# Substitutions in a minibinder against a Mycosphaerellaceae AB hydrolase-1 domain-containing protein

The binder covered a largely hydrophobic surface of the target, an AB hydrolase-1 domain-containing protein from Mycosphaerellaceae, where phenylalanine-rich loops lie beside a helix. All structures and effects on binding described here were computed, and none was measured.

Target sequence: MSSSPTIIIVPGAWHRQFHIQPFLDEITRRGHRVQCVPLRNSYTDLPRPSWEDEVTHISRPIQHEINAGRDVCVLLHSYAGIPGSEALNRIVRAGGLEEQPGKGRLVRAIFFSAFTFPAGFVVDTKMFVGPDHPEFSIGDDGLAYHSKPYEAFFNDLSREDAQPYVDQIKPYYYILGGGQISSDDWKRIPRTIIGAKNDLSITKAALEQMWAEFRDEMQWIETGHTPFPAKPKYMADVILGHLV

Starting binder sequence (68 residues): MSEEEREAVDAIRMLGFLQKEYPWISLENVLKFVERLVREKGVDNEEAREILEELREEFERERRRRGR

The predicted pose of the binder on its target:
């Protein structure tokens, strides 16, 4: 217990803790601490978050565990790699990789079917997504809706078994201008990069391009984009295997 | 090639590919960023420069469509 890190998982866009819960349950059953931190942009009953709000929402639970004396492993899923890597930059700048009295450390960053952008690139989605986009659209309420969540996310399950998870896919606040990764400090964290061979949301080709700098570190598993409900034990084996 | 130039080339490859695959990624922002990398990092790699030229051509096509 005291030697294993707390696992903090940040699910991607459209996802809720519900989609991760079978994996959380398995990790907990195996005696590990785990938290799910849904993206701030998923709380659509609140005003649209700023980029700063999103990054702080992710970094705060990580820093809290470190300040409490616990080591942390961060698991970033899909879109969460973008604000998540900036949150990781903050943890590194705050001394999160260093041994400090009474504090834990950020010991690993795991990117699962996830990506981020080079330092200094401004993410701006206003050019986007018109009504004819095949997979998602912007509603009159300014939120992004996914039109094919079963095919994109849950192809590890039959359609019948996936339906409760599909029903819980919710719209989110897409990035509006000014978001960026401010530095490469997150690259100093010991990292694990995992792609999903059967992913129909972020293709193998896209992940290979996103991670070309680290191509020798990439690992590939036989899952779709969101395998947590279908294969919670397998995903626990994979993730916990990188903590030894 | 320096580690700094290699990292710039990798970023250029990534953004050039993703801009084509994901319409929510701004062509203008990608072009501006790639131009900055080539200038500031002294990128001389042939593939990276070809990507830059392709981005310029696509950006000019988009401008002409909008300008009618």
């Amino acid at each position: 217990m005291s030697s294993s890190p707390t696992i903090i998982i940040v699910p991607g866009a459209w996802h809720r803790q519900f989609h991760i819960q079978p994996f959380l349950d398995e990790i907990t059953r195996r005696g590990h601490r785990v938290q799910c931190v849904p993206l701030r942009n998923s709380y659509t009953d609140l005003p649209r978050p700023s980029w700063e709000d999103e990054v702080t929402h992710i970094s705060r639970p990580i820093q809290h565990e470190i300040n409490a004396g616990r080591d942390v492993c961060v698991l970033l899923h899909s879109y969460a790699g973008i604000p998540g890597s900036e949150a990781l930059n903050r943890i590194v700048r705050a001394g999160g990789l260093e041994e400090q009295p009474g504090k834990g450390r950020l010991v690993r960053a795991i990117f699962f079917s996830a990506f981020t952008f080079p330092a200094g690139f401004v993410v701006d989605t206003k050019m986007f997504v018109g009504p004819d986009h095949p997979e998602f659209s912007i509603g009159d309420d300014g939120l992004a809706y996914h039109s094919k969540p079963y095919e994109a996310f849950f192809n590890d399950l039959s359609r019948e078994d996936a339906q409760p998870y599909v029903d819980q896919i919710k719209p989110y606040y897409y990035i509006l201008g000014g978001g960026q990764i401010s530095s490469d400090d997150w690259k100093r964290i010991p990292r694990t990069i995992i792609g999903a061979k059967n992913d129909l949301s972020i293709t193998k080709a896209a992940l290979e391009q996103m991670w070309a700098e680290f191509r020798d570190e990439m690992q590939w598993i036989e899952t779709g984009h969101t395998p947590f409900p279908a294969k919670p034990k397998y995903m626990a084996d994979v993730i916990l295997g990188h903590l030894v | 090639m320096s580690e700094e130039e290699r990292e710039a080339v990798d970023a250029i490859r990534m953004l050039g590919f993703l801009q084509k695959e994901y319409p929510w990624i701004s062509l203008e922002n990608v072009l501006k960023f790639v131009e900055r990398l080539v200038r500031e990092k002294g990128v001389d790699n042939e593939e990276a420069r070809e990507i830059l030229e392709e981005l310029r051509e696509e950006f000019e096509r988009e401008r002409r469509r909008r300008g009618r």

In the starting model, binder helix 1 lay across target Phe117 and Pro118 and the helix bearing Ala205, Ala206, Gln209 and Met210. The following binder loop reached target Phe115, His133 and Phe136, while helix 2 covered target Gly120 and Phe121. Each variant was made from, and compared with, the best design so far, termed the parent sequence.

1. R49L was predicted to be neutral, and the parent sequence was kept. Neither arginine nor leucine at this helix 3 position made a stable contact with the target, consistent with the lack of effect.

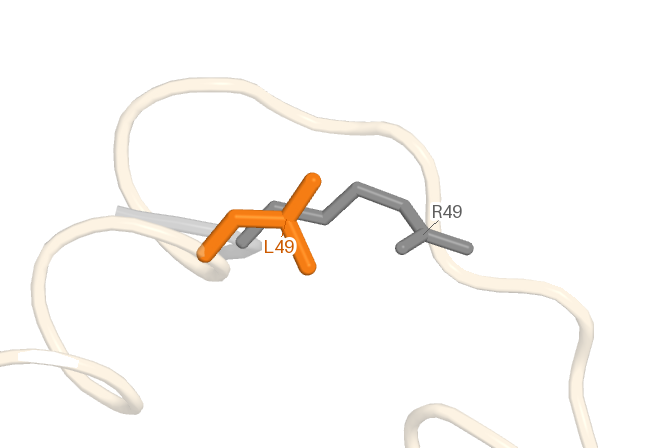
R49L, with the old side chain in gray and the new in orange; target residues, blue in close-ups, are too distant to appear here. Dashes in these pictures mark polar contacts in a single prediction; the discussion ignores those that don't recur across predictions.

2. D10Y with L15N, both in helix 1, ranked far worse. Binder Asp10 had only grazed target Ala212 and Glu213, whereas Leu15 had rested against target Phe117, Pro118 and Phe121. The variant could not be placed reliably. A polar amide would plausibly suit that nonpolar patch poorly, but the effects of the two substitutions were not separated.

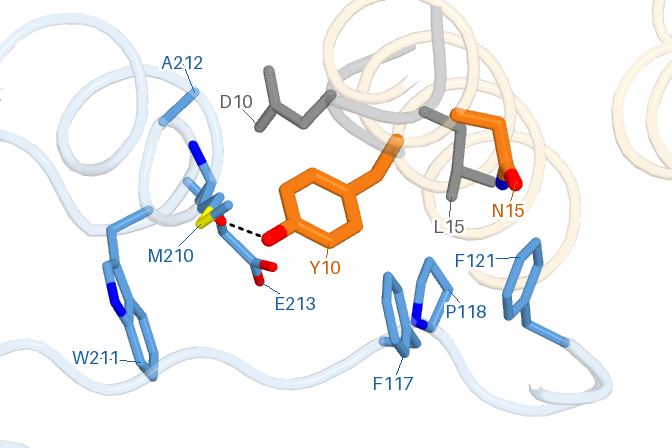
D10Y and L15N, with target residues including Phe117, Pro118, Phe121, Ala212 and Glu213.

3. F33L, in helix 2, was predicted to impair binding. Leucine kept the contacts with target Gly120 and Phe121 but lost Pro118. Binder Met14 and Leu15 also lost target Phe117, although binder Trp24 gained target Met127. The larger phenyl ring may have helped to seat both helices on the target loop.

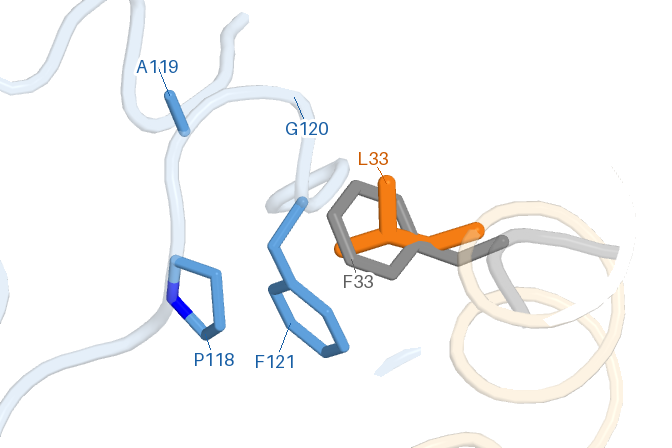
F33L beside target Pro118, Ala119, Gly120 and Phe121.

4. The loop substitution S26L was predicted to be strongly deleterious. Binder Ser26 had made only marginal contact with target Asp124, and the variant had no dependable binding geometry. The contacts did not explain so large a loss, though a small polar residue may stabilize the turn into helix 2.

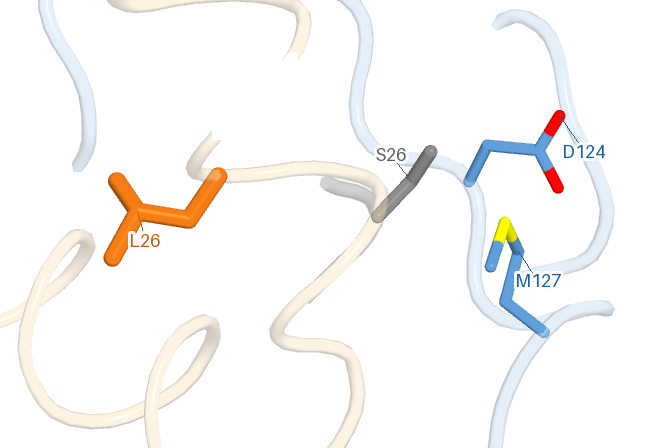
S26L, overlaid on the parent pose, with target Asp124 and Met127.

5. Y22H, in the same loop, ranked better and became the parent sequence. Tyrosine had only brushed target Ser201, Ile202, Thr203, Ala206 and Met210, whereas histidine packed against target Phe115 and Ile202. Binder Leu18 gained target Ala206, binder Trp24 gained target Ile82, and binder Glu21 formed a hydrogen bond to target Thr203. Binder Asn29 lost its packing on target Phe121, and binder Arg36 its hydrogen bond to the target Gly120 backbone. The smaller ring may have let the loop settle more closely.

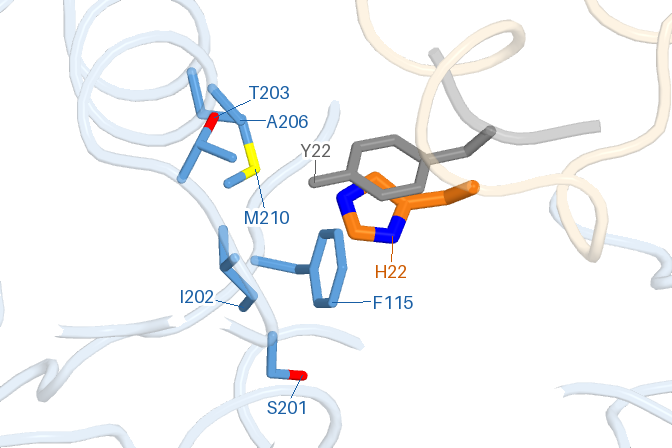
Y22H among target Phe115, Ser201, Ile202, Thr203, Ala206 and Met210.

6. L15F was predicted to diminish binding greatly. The helix 1 leucine had fitted against target Phe117, Pro118 and Phe121, and with phenylalanine no reliable complex emerged. Hydrophobicity alone was apparently insufficient, perhaps because a rigid ring overfilled the space.

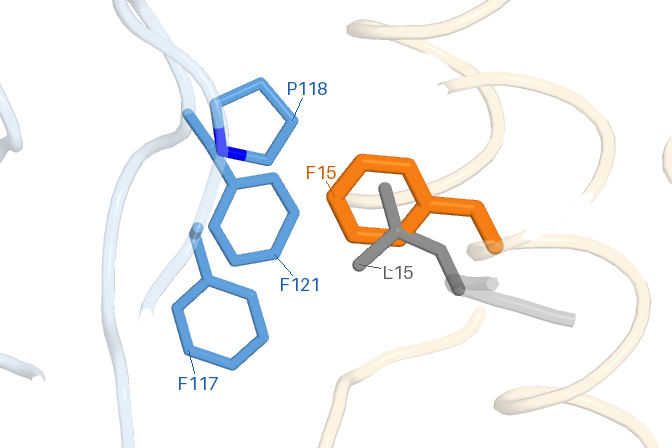
L15F with target Phe117, Pro118 and Phe121.

7. D10R, in helix 1, was predicted to improve binding and was carried forward alongside Y22H. Aspartate had no persistent target contact in the parent sequence, but arginine reached target Ala212 and Glu213. Its length and positive charge probably suited this acidic edge, although the modelled contact was packing rather than a salt bridge. Binder Asn29 regained target Phe121, while binder Trp24 lost target Ile82.

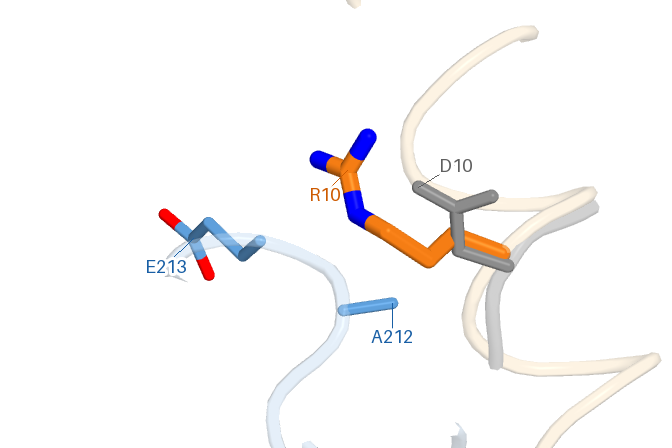
D10R with target Ala212 and Glu213.

8. Together, A11G and E62L ranked far worse. Binder Ala11, in helix 1, had touched target Pro118, and binder Glu62, in helix 3, had lain against target Phe128. The variant's position on the target was uncertain. Glycine removes a packing methyl group and tends to destabilize helices, but either substitution could have been responsible.

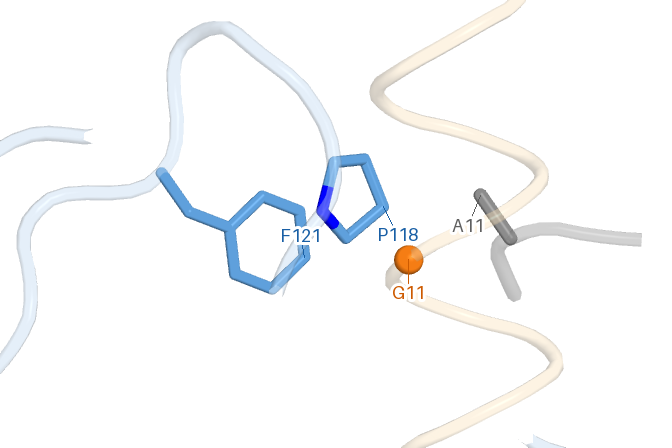
A11G with target Pro118 and Phe121.

9. A11L was predicted to be deleterious. Leucine contacted target Pro118 just as alanine had, so the contacts offered no explanation. Alanine may simply have been the better size where helix 1 approached the proline.

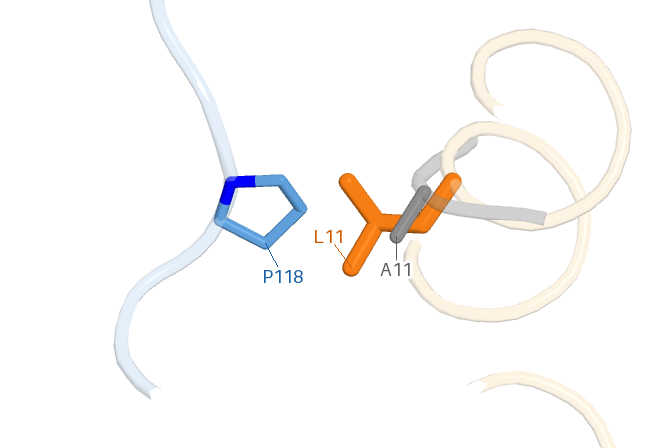
A11L with target Pro118.

10. The pair V30P and E62Y was predicted to impair binding severely. Binder Val30 had packed against target Phe121 and binder Glu62 against target Phe128, and the variant gave no trustworthy pose. Proline, lacking a backbone amide hydrogen, probably disturbed helix 2, although a contribution from E62Y could not be excluded.

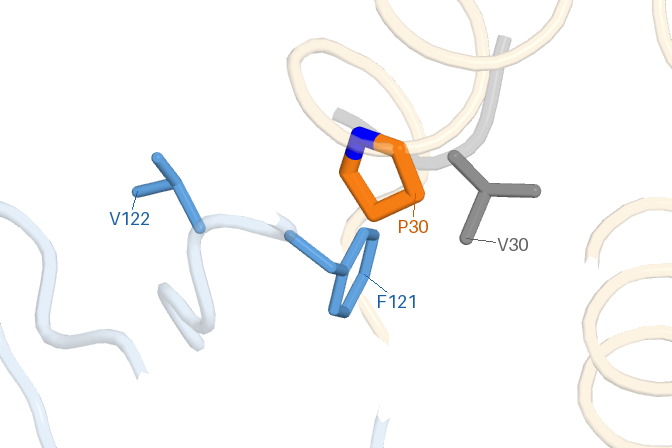
V30P, overlaid on the parent pose, with target Phe121 and Val122.

11. With W24M in the loop, the design ranked worse. Tryptophan had contacted target Phe115, Thr125 and Phe136. Methionine kept Phe115 but otherwise shifted to target Tyr79, Ile82, Val123 and Phe128. Binder Pro23 picked up target Phe136, and the hydrogen bond from binder Glu21 to target Thr203 disappeared. The new contacts of a flexible chain seemingly did not compensate for losing a broad, rigid ring.

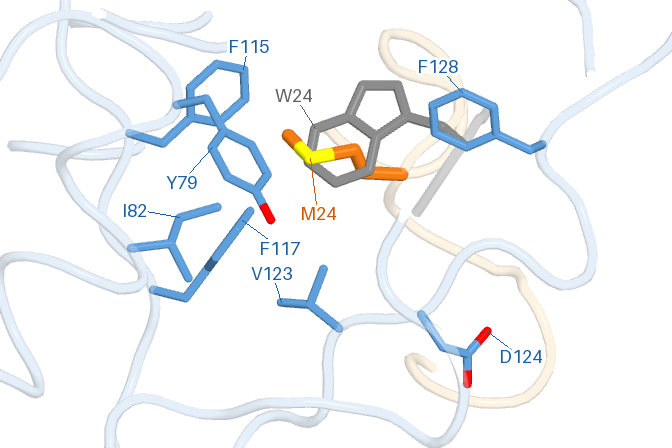
W24M with target residues including Tyr79, Ile82, Phe115, Val123 and Phe128.

12. F33Y was predicted to diminish binding sharply. The helix 2 phenylalanine had covered target Pro118, Gly120 and Phe121, whereas the variant could not be positioned with confidence. The added hydroxyl may have lacked room or a hydrogen-bonding partner.

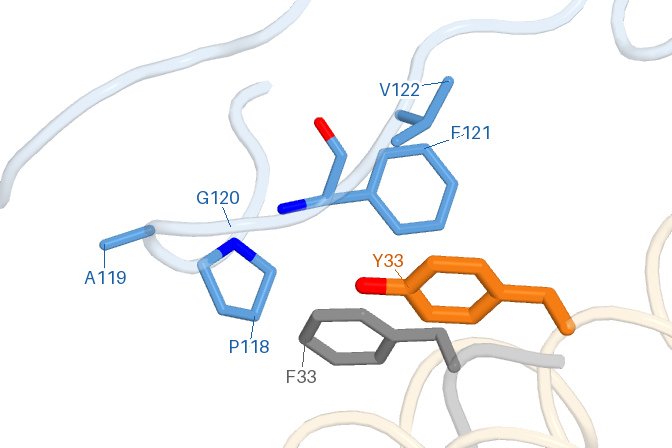
F33Y beside the target loop from Pro118 to Val122.

13. R13L, in helix 1, ranked far worse. Arginine had only skimmed target Gln209, yet the variant had no well-defined placement. That slight contact did not account for the result, which might instead reflect lost charge or an exposed hydrophobic side chain.

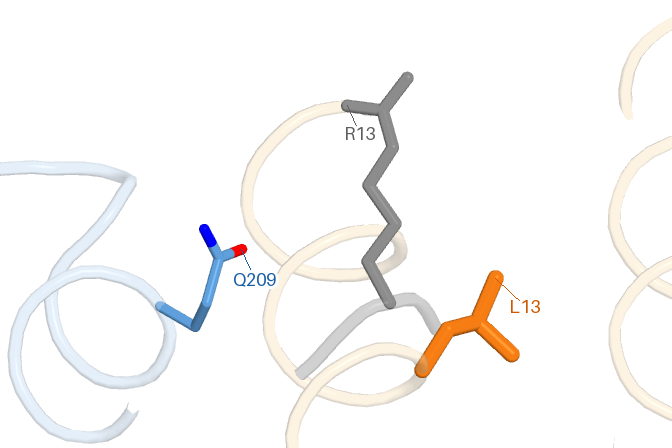
R13L with target Gln209.

14. L15Y was predicted to be highly deleterious. Leucine's packing against target Phe117, Pro118 and Phe121 gave way to an unreliable model of the complex. As with L15F, the result suggested that this helix 1 site accommodated a branched aliphatic side chain better than an aromatic one.

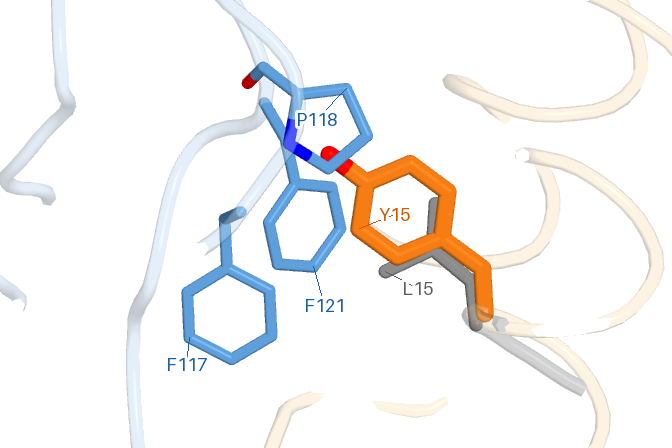
L15Y, overlaid on the parent pose, with target Phe117, Pro118 and Phe121.

15. H22Y combined with F59W was predicted to boost binding, and both were retained. In the binder loop, His22 had packed against target Phe115. The restored tyrosine kept that contact, added target Ala206 and hydrogen-bonded to the target Ser201 backbone, while binder Glu21 lost its bond to target Thr203. Neither residue at position 59, in helix 3, contacted the target consistently. Because tyrosine had ranked below histidine in variant 5, its fit may have depended on the surrounding sequence, and neither substitution could be credited alone.

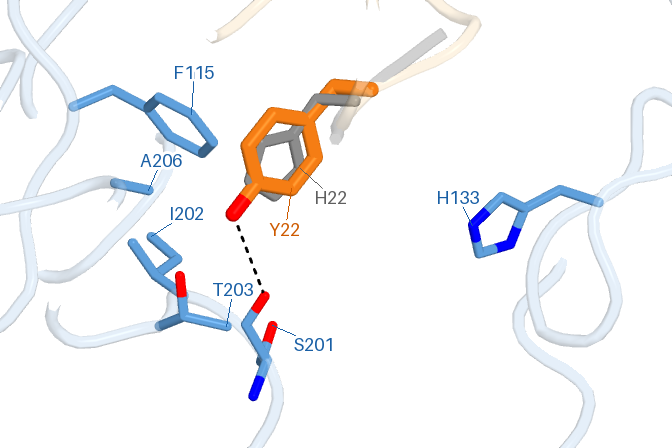
H22Y among target Phe115, His133, Ser201, Ile202, Thr203 and Ala206.

Variant 15 was the best design overall. It ranked far better than the start, and its interface was predicted with confidence. With position 22 back to tyrosine, it differed from the start only by D10R and F59W.

Final binder sequence: MSEEEREAVRAIRMLGFLQKEYPWISLENVLKFVERLVREKGVDNEEAREILEELREEWERERRRRGR

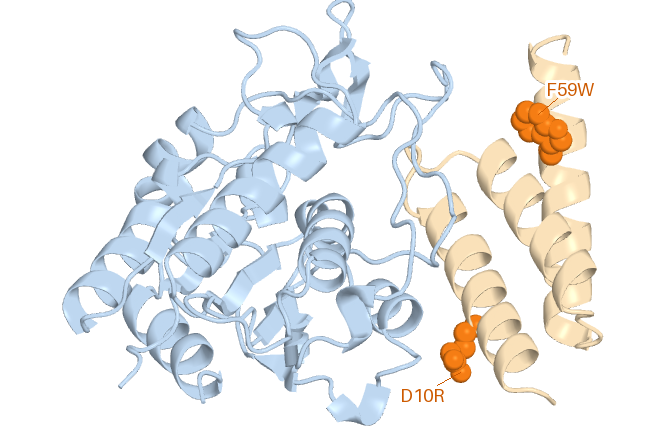
The final complex, with the target in pale blue, the binder in pale orange and side chains that differ from the start as orange spheres.

The predictions favored a closely fitted nonpolar face over target Phe117, Pro118 and Phe121, with a small alanine at binder position 11, an aliphatic leucine at 15 and phenylalanine at 33, supported by Ile25 and Val30. Binder Met14, Phe17 and Leu18 covered the target helix, and binder Asn29 bonded to the target Val122 backbone, though these four were never varied. Near target Phe115, the better models had tryptophan at binder position 24 and, depending on context, histidine or tyrosine at 22. Beside target Glu213, arginine was preferred to aspartate at binder position 10.

The predictions disfavored aromatic rings at binder position 15, leucine or tyrosine at 33, methionine at 24, and leucine at 11, 13 or 26, even though the last two positions scarcely met the target. Tyr10, Gly11, Asn15, Pro30 and replacements of Glu62 in the binder also warranted caution, but were tested only in pairs.